The target is a STAS domain-containing protein from Planctomycetaceae.

Target sequence: MARHLKIFQVEKEPPCIFVTPLGQGASFRYADLQMESNSVRTLVADQTVPLLIIDLKNMNYFGSEFIGALITLGREKKLRGGKVAICSANPNMYDVLKGMSLFKLWPYFESRDEAIAGLSGESA

Starting minibinder sequence: MSEDEFLDILVNGSDEELERAMTRLLAEAIEAVDRGDRRRARRLLDRAQMFLGRVASSENPELRRRFRRQYRAAYREVERRLRRRQ

Here is the predicted structure of the unmutated complex.
Amino acid sequence: MARHLKIFQVEKEPPCIFVTPLGQGASFRYADLQMESNSVRTLVADQTVPLLIIDLKNMNYFGSEFIGALITLGREKKLRGGKVAICSANPNMYDVLKGMSLFKLWPYFESRDEAIAGLSGESA
Amino acid sequence: MSEDEFLDILVNGSDEELERAMTRLLAEAIEAVDRGDRRRARRLLDRAQMFLGRVASSENPELRRRFRRQYRAAYREVERRLRRRQ
């Protein structure tokens, strides 16, 4: 299903689903975040892709709302028996997430490839 | 609210727990401004803003509306009080 997404890019490549926030310069509205988060949450619920990887490579924006939305996506995957990893954060975003102890719940990896390996049962 | 309590509620909280935490965070932010603690007030608003994102895809539209309204009111009040201290 083709969707017009402004905030998130979603890619399903079984057994993984990749969610990549699009951190480009345009501001977003809360209504857009609401609609896209709901759409992405539905895609994340798909149990044929049990490994959710949140790829922060494009995340330039300092947005606490984004962090909350990402938490919802990770929670959705975990509720369905899957695994969640975060990868590729720039130093500022990394520091925020580490400061809130998120990486104690969901492992962090430097790259998408390392996250795939780590969630598949291999050491990162 | 402790760091551990905040993360647990953010990730695992029920709608009721999220709303109680939201109310507490916003009240604490206003209190922090009254004590002159600008950094703490902003940190608490950032935490509350994370709750806005957490509920953005909630199936409960009243919860989403209440969170947005509460956040906006508290943000405006914090900013107003900060301007008076300049």
């Amino acid at each position: 299903m083709a969707r017009h997404l402004k905030i998130f890019q979603v890619e399903k490549e079984p057994p993984c689903i990749f969610v990549t926030p699009l951190g480009q310069g345009a501001s977003f509205r809360y209504a857009d975040l609401q609609m896209e988060s709901n759409s992405v949450r539905t895609l994340v619920a798909d149990q044929t892709v049990p490994l959710l990887i949140i790829d922060l490579k494009n995340m330039n924006y300092f947005g606490s709302e984004f962090i909350g939305a990402l938490i919802t996506l990770g929670r959705e995957k975990k509720l369905r028996g899957g695994k969640v990893a975060i990868c590729s954060a720039n130093p500022n975003m990394y520091d925020v997430l580490k400061g809130m102890s998120l990486f104690k719940l969901w492992p962090y990896f430097e790259s998408r490839d390392e996250a795939i390996a780590g969630l598949s049962g291999e050491s990162a | 609210m402790s760091e551990d309590e905040f993360l647990d509620i953010l990730v695992n909280g029920s709608d009721e727990e999220l709303e109680r935490a939201m109310t507490r965070l916003l009240a604490e932010a206003i209190e922090a401004v009254d004590r002159g603690d600008r950094r703490r007030a902003r940190r608490l608003l950032d935490r509350a803003q994370m709750f806005l994102g957490r509920v953005a895809s909630s199936e409960n539209p009243e919860l989403r509306r209440r969170f947005r309204r509460q956040y906006r009111a508290a943000y405006r009040e914090v900013e107003r009080r900060l301007r008076r201290r300049q």

All structures and binding effects described here are computed estimates, and none has been tested by experiment.

## Design 1: positions 6 and 64

Changing the binder's phenylalanine 6 to arginine and arginine 64 to lysine is predicted to weaken binding greatly. Arg64 packs against and hydrogen bonds to target Gln34, whereas the shorter lysine only grazes target Tyr30. Position 6 loses its faint contact with target Met100, and the whole binder shifts. The starting sequence remains the running best.

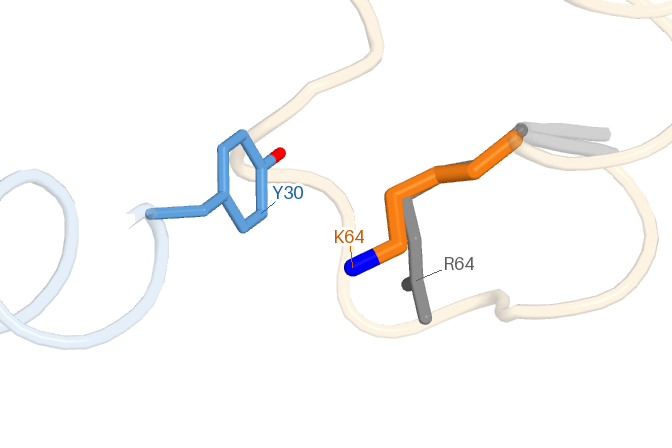
Arginine 64 (gray) to lysine (orange) near target Tyr30 (blue), with the old binder laid onto the new pose. In every panel, a dashed line is a polar contact in that particular model; the description keeps to bonds found in a majority of the models.

## Design 2: positions 10, 46, 53 and 64

With leucine 10 changed to alanine, aspartate 46 to threonine, glycine 53 to asparagine and arginine 64 to glutamine, computed binding goes down sharply. The variant cannot be placed reliably on the target. Alanine may be too small to replace Leu10 against target Ile71, and asparagine may crowd the spot where Gly53 lies close to target Gly68 and Ala69.

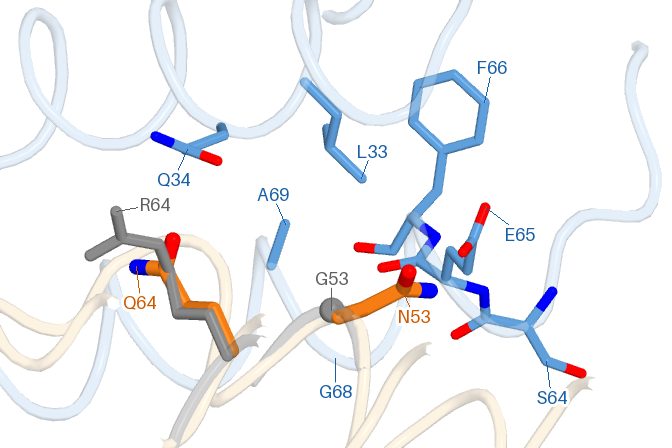
Glycine 53 to asparagine and arginine 64 to glutamine, overlaid on the earlier pose near target Gln34, Glu65, Gly68 and Ala69.

## Design 3: positions 46, 52 and 56

The combination of aspartate 46 to alanine, leucine 52 to tryptophan and alanine 56 to arginine is computed to be highly unfavorable. No dependable binding arrangement emerges. In the running best, Leu52 rests against target Glu65 and Ala56 against target Tyr30, so two much larger side chains a helical turn apart may be hard to accommodate.

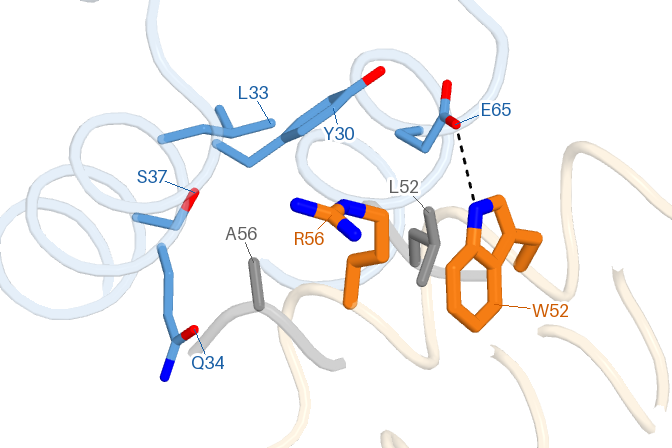
Alanine 56 to arginine and leucine 52 to tryptophan, with target Tyr30, Leu33, Gln34 and Glu65.

## Design 4: positions 46, 49 and 52

Aspartate 46 changes to valine, glutamine 49 to leucine and leucine 52 to isoleucine, and the modelled interaction gets weaker. The contacts with target Ser64 and Glu65 persist, but these polar residues may be poorly served by a more hydrocarbon-rich face. Elsewhere, binder Leu7 loses its packing with target Ser101 and Leu102.

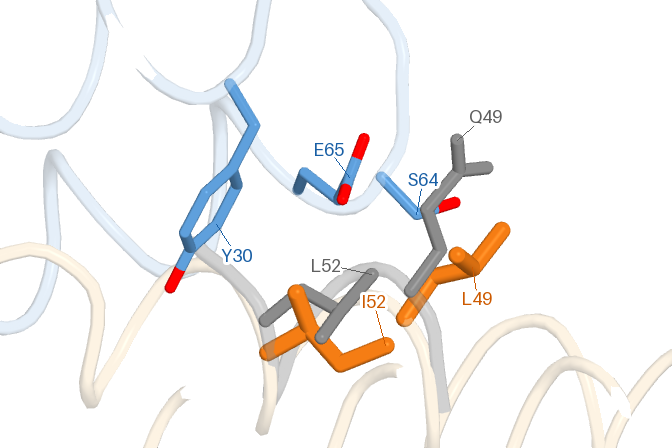
Leucine 52 to isoleucine and glutamine 49 to leucine, beside target Tyr30, Ser64 and Glu65.

## Design 5: positions 3, 10, 56 and 57

Changing glutamate 3 to aspartate, leucine 10 to isoleucine, alanine 56 to leucine and serine 57 to proline is predicted to strengthen binding. Where Ala56 reaches only target Tyr30, leucine also covers target Leu33, Gln34 and Glu65, plausibly burying more nonpolar surface. Pro57 exchanges target Ser37 for Thr72 while staying against Asn38 and Arg41. Binder Asp3 forms a hydrogen bond to target Ser101, and Ile10 keeps the contact with target Ile71. No one substitution can be credited, and all four pass into the new running best.

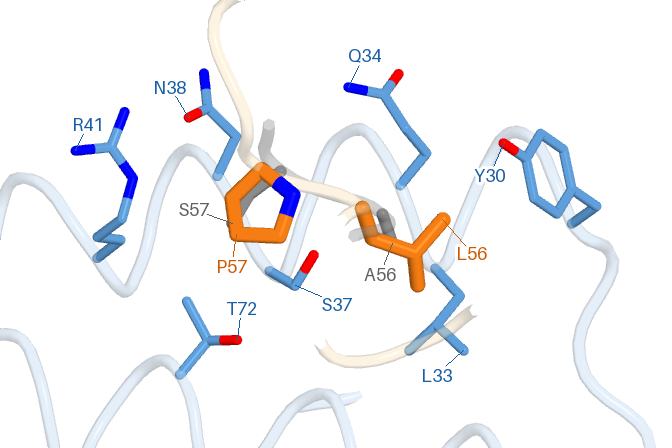
Serine 57 to proline and alanine 56 to leucine, with target Tyr30, Leu33, Gln34, Asn38, Arg41 and Thr72.

## Design 6: positions 23, 45, 56 and 65

Together, threonine 23 to asparagine, leucine 45 to valine, leucine 56 to isoleucine and arginine 65 to alanine are predicted to diminish binding. Of these positions, only 56 steadily touches the target. Isoleucine keeps the same neighbors but loses a backbone hydrogen bond with target Gln34, and binder Pro57 stops packing against target Arg41. Branching next to the backbone may fit less well here, although the other substitutions could affect the binder's fold.

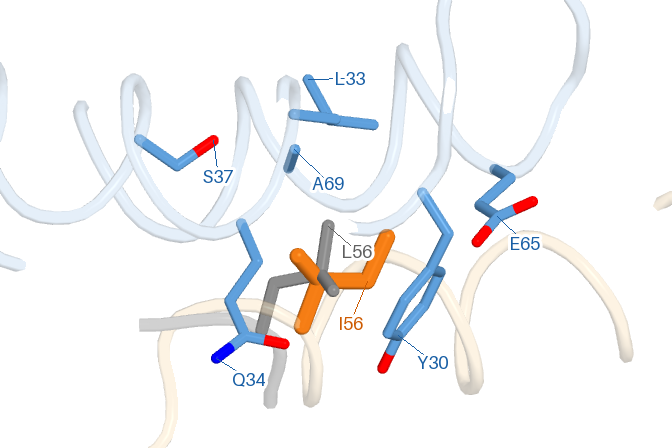
Leucine 56 to isoleucine among target Tyr30, Leu33, Gln34 and Glu65.

## Design 7: positions 49, 50 and 57

When glutamine 49 changes to histidine, methionine 50 to isoleucine and proline 57 to threonine, computed binding goes down. Positions 49 and 50 keep their partners, so their contacts explain little. Thr57 picks up target Ser37 but gives up target Thr72 and the backbone hydrogen bond with target Arg41. It may also leave the loop more flexible than proline does.

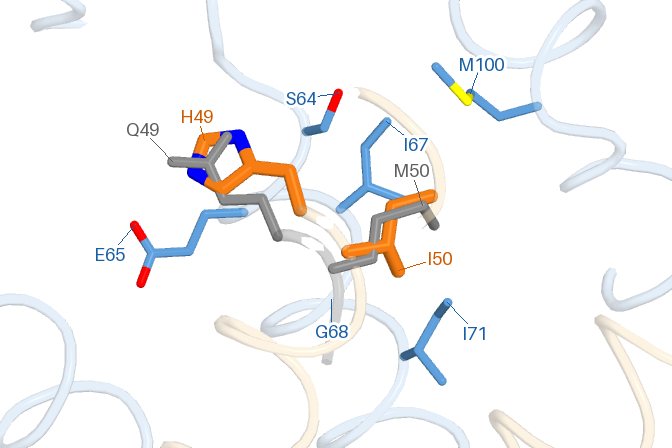
Methionine 50 to isoleucine and glutamine 49 to histidine, with target Ser64, Glu65, Ile67 and Met100.

## Design 8: positions 12, 46, 54 and 64

This design takes asparagine 12 to arginine, aspartate 46 to leucine, arginine 54 to threonine and arginine 64 to methionine, and is computed to be strongly unfavorable. Its position on the target is uncertain. In the running best, Asp46 and Arg54 make backbone hydrogen bonds with target Ser64 and Thr72, respectively, and Arg64 lies against target Gln34. Replacing all three charged residues may unsettle several parts of the interface at once.

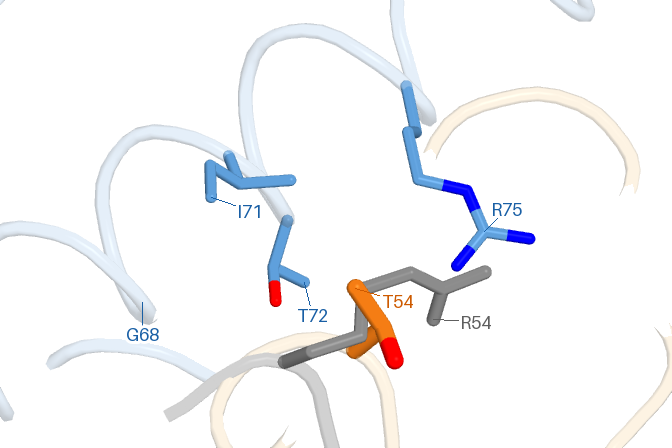
Arginine 54 to threonine near target Gly68, Ile71, Thr72 and Arg75.

## Design 9: positions 11 and 59

With valine 11 changed to leucine and glutamate 59 to lysine, the modelled interaction gets much weaker. Leu11 adds packing against target Arg75, but binder Gln49 and Leu52 both lose theirs against target Glu65. The longer leucine may displace the binder, and lysine may be repelled by target Arg41, which Glu59 lightly touches.

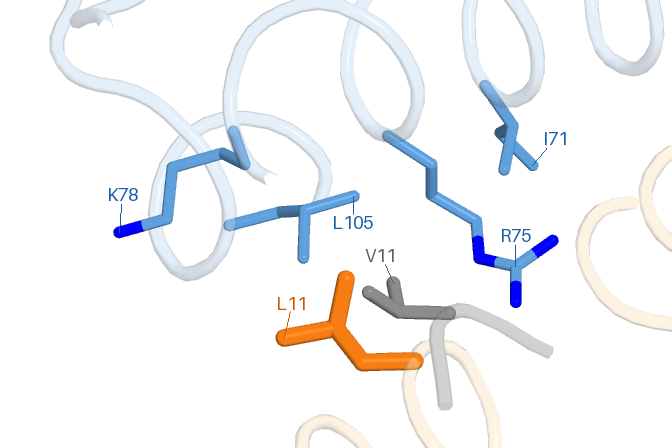
Valine 11 to leucine, with target Ile71, Arg75, Lys78 and Leu105.

## Design 10: positions 7, 56, 64 and 68

Changing leucine 7 to valine, leucine 56 to tyrosine, arginine 64 to glutamine and arginine 68 to phenylalanine is predicted to diminish binding greatly. The modelled complex is too uncertain to assign new contacts. Valine may fall short of target Lys104 and Leu105, while the other three substitutions reshape the surface facing target Tyr30 and Gln34, where two new rings may not fit.

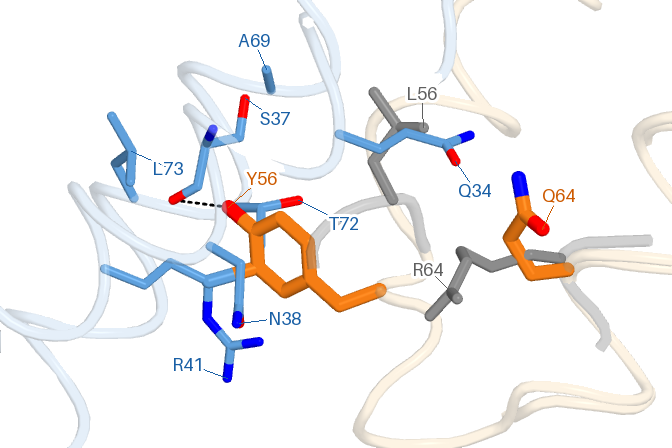
Leucine 56 to tyrosine and arginine 64 to glutamine, near target Gln34, Ser37, Asn38 and Arg41.

## Design 11: positions 50 and 52

Methionine 50 to serine, paired with leucine 52 to histidine, is computed to be very unfavorable. The binder finds no convincing placement. Met50 ordinarily packs against target Ser64, Ile67 and Met100, and a small polar serine probably cannot fill that largely nonpolar site. Histidine may also disturb the packing against target Glu65.

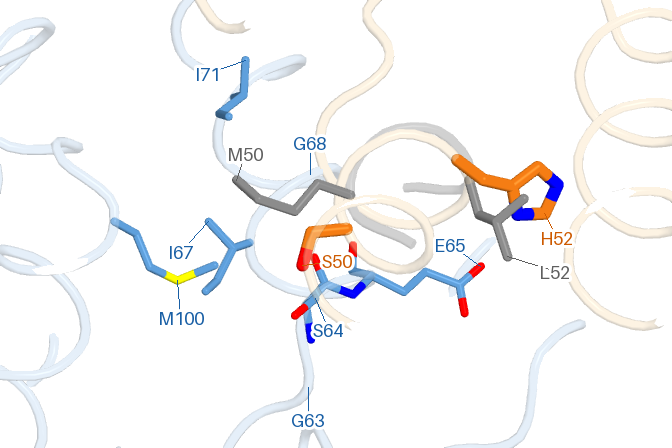
Methionine 50 to serine and leucine 52 to histidine, overlaid on the earlier pose with target Ser64, Glu65, Ile67 and Met100.

## Design 12: positions 14 and 43

Changing serine 14 to aspartate and arginine 43 to phenylalanine is predicted to boost binding. Neither original residue has a lasting target contact, nor does Asp14, but Phe43 settles against target Met100. Aromatic rings pair well with methionine's polarizable, sulfur-containing side chain, making this a plausible explanation, though it is not tested alone. Both substitutions join the running best.

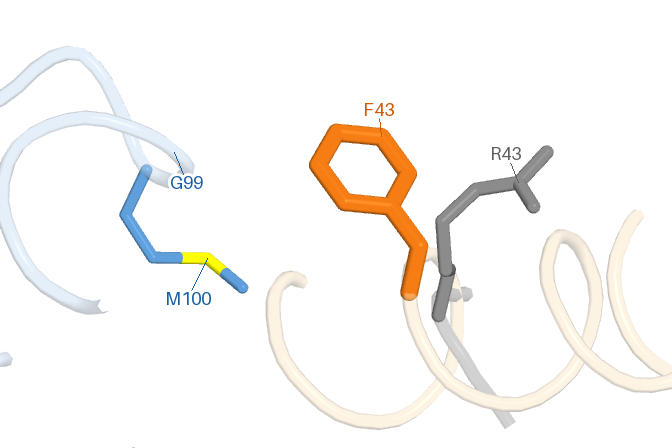
Arginine 43 to phenylalanine beside target Gly99 and Met100.

## Design 13: positions 49 and 56

Glutamine 49 changes to tyrosine and leucine 56 to glutamate, and computed binding goes down steeply. Tyr49 hydrogen bonds to the backbone of target Ser64 but leaves target Glu65. Glu56 abandons target Tyr30, Leu33 and Gln34 for a hydrogen bond with target Thr72. The new bonds apparently do not repay the lost packing, perhaps because polar groups must shed water to form them.

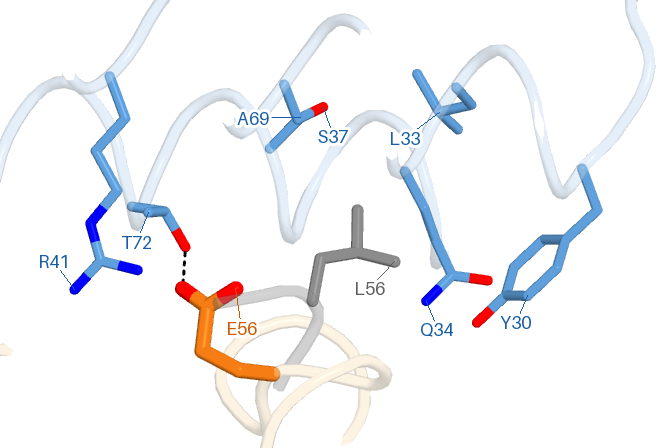
Leucine 56 to glutamate, with target Tyr30, Leu33, Gln34 and Thr72.

## Design 14: positions 43 and 53

Phenylalanine 43 to asparagine, along with glycine 53 to serine, is predicted to weaken binding substantially. Asn43 loses the contact with target Met100. Ser53 hydrogen bonds to the backbone of target Glu65 and presses against target Gly68 and Ala69, but binder Asp46, Arg47 and Leu52 each lose an interaction. Even a small side chain at 53 may wedge the helices apart.

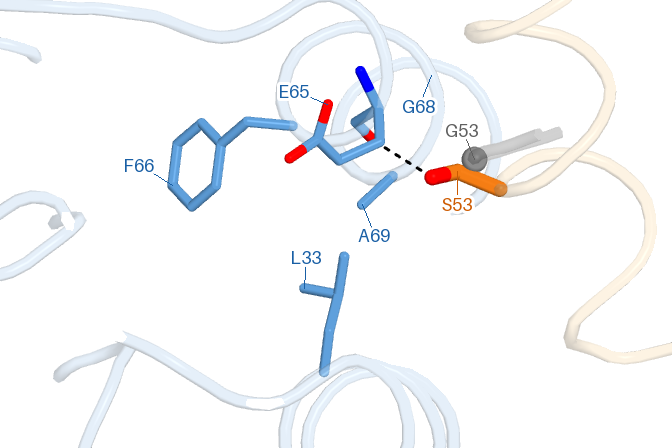
Glycine 53 to serine opposite target Glu65, Gly68 and Ala69.

## Design 15: positions 7 and 56

On changing leucine 7 to asparagine and leucine 56 to methionine, the modelled interaction gets far weaker. Met56 retains leucine's partners and adds target Glu65. Asn7, however, keeps only target Leu105, losing Ser101 and Lys104, and binder Arg47 loses its hydrogen bond to target Ser101. The polar residue at 7 seems the likelier cause.

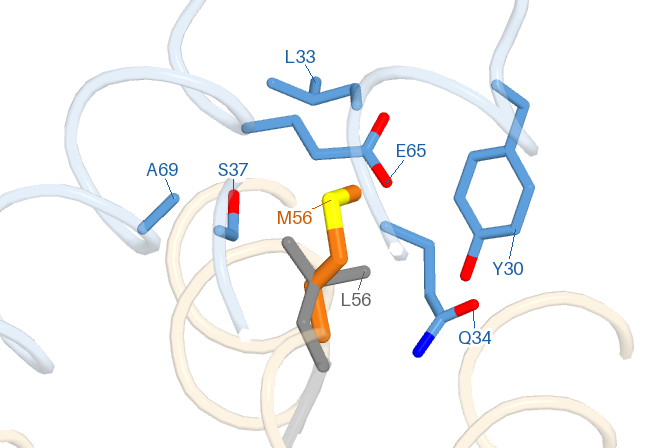
Leucine 56 to methionine among target Tyr30, Leu33, Gln34 and Glu65.

## Design 16: positions 3, 7, 50 and 54

The set of aspartate 3 to leucine, leucine 7 to isoleucine, methionine 50 to valine and arginine 54 to tyrosine is computed to be highly unfavorable. No trustworthy complex results. Leucine cannot reproduce Asp3's hydrogen bond to target Ser101 or its salt bridge with target Lys104, and valine lacks Met50's reach. Removing Arg54's positive charge from beside target Arg75 appears not to compensate.

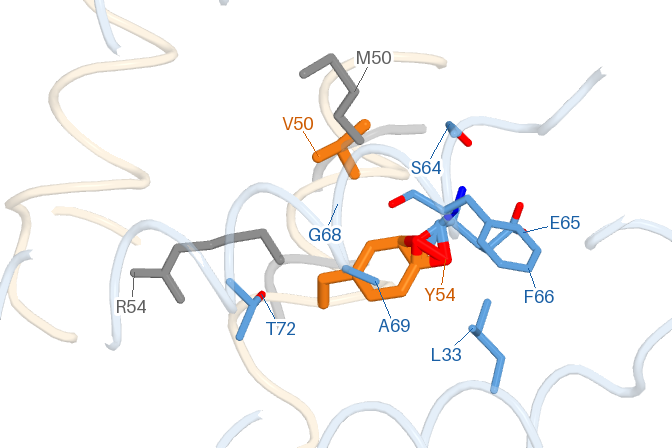
Arginine 54 to tyrosine and methionine 50 to valine, with target Ser64, Glu65, Gly68 and Thr72.

## Design 17: positions 60, 75 and 85

With the binder's asparagine 60 changed to aspartate, tyrosine 75 to arginine and arginine 85 to asparagine, computed binding goes up. None of these positions holds a target contact before or after. Binder Arg54 gains packing against target Arg75, but the contacts do not show how the substitutions help. All three enter the running best.

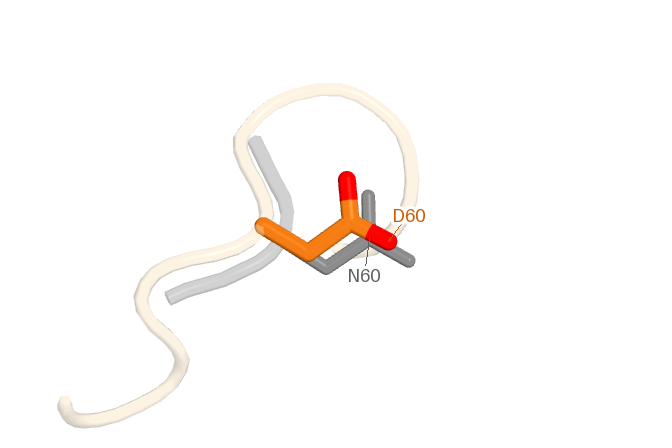
Asparagine 60 to aspartate, with no target residue near enough to draw.

## Design 18: positions 46, 47, 50 and 52

Changing aspartate 46 to methionine, arginine 47 to glutamine, methionine 50 to phenylalanine and leucine 52 to alanine is predicted to weaken binding greatly. Phe50 additionally reaches target Ile71, but positions 46 and 47 lose their hydrogen bonds with target Ser64 and Ser101. The salt bridges from binder Asp3 to target Lys104 and from binder Arg68 to target Glu65 also disappear. These losses probably outweigh the added packing.

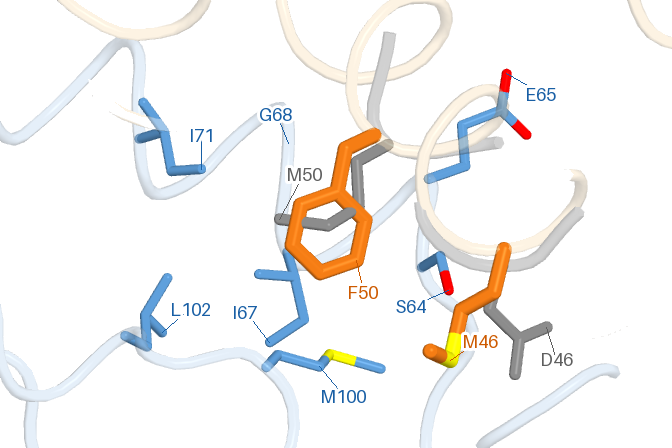
Methionine 50 to phenylalanine and aspartate 46 to methionine, with target Ser64, Ile67, Ile71 and Met100.

## What the predictions favor

Design 17 is the best overall and is predicted to bind far more strongly than the starting binder. It combines the substitutions of designs 5, 12 and 17.

Final sequence: MSDDEFLDIIVNGDDEELERAMTRLLAEAIEAVDRGDRRRARFLLDRAQMFLGRVLPSEDPELRRRFRRQYRAARREVERRLRRNQ

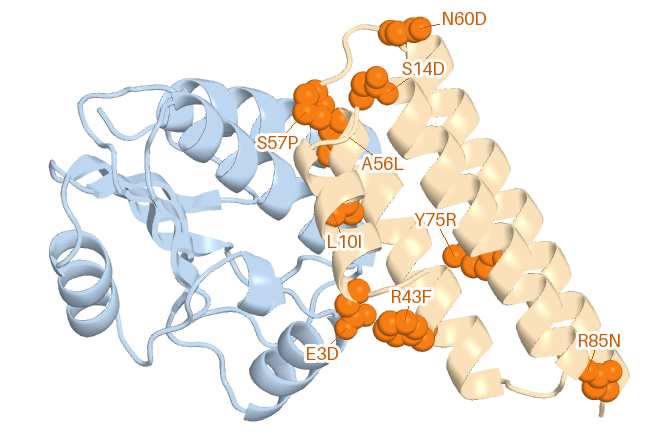
The final complex, with the target pale blue, the binder pale orange and the side chains that differ from the start as orange spheres.

The predictions favor a binder that covers two target patches with nonpolar side chains, although the grouped substitutions make each positional preference an inference. At one patch, binder Phe43 and Met50 meet target Met100, with Met50 also reaching target Ile67. Nearby, binder Leu7 and Val11 cover target Leu105, and Ile10 meets target Ile71. At the other, binder Leu56 lies against target Tyr30, Leu33 and Gln34, followed by a rigid Pro57 against target Arg41 and Thr72.

Around this packing, the models favor matched polar groups. An acidic residue at binder position 3 pairs with target Ser101 and Lys104, and binder Asp46 and Arg47 bond with target Ser64 and Ser101. Binder Gln49 and Leu52 rest against target Glu65, while arginines at 64 and 68 engage target Tyr30, the latter also forming a salt bridge with Glu65. Glycine seems best suited to the close approach at binder position 53.

The changes to avoid, on these predictions, are polar replacements at binder positions 7, 43 and 50, a charged residue at 56, added bulk at 53, and extra hydrophobic contact gained at the expense of existing hydrogen bonds and salt bridges.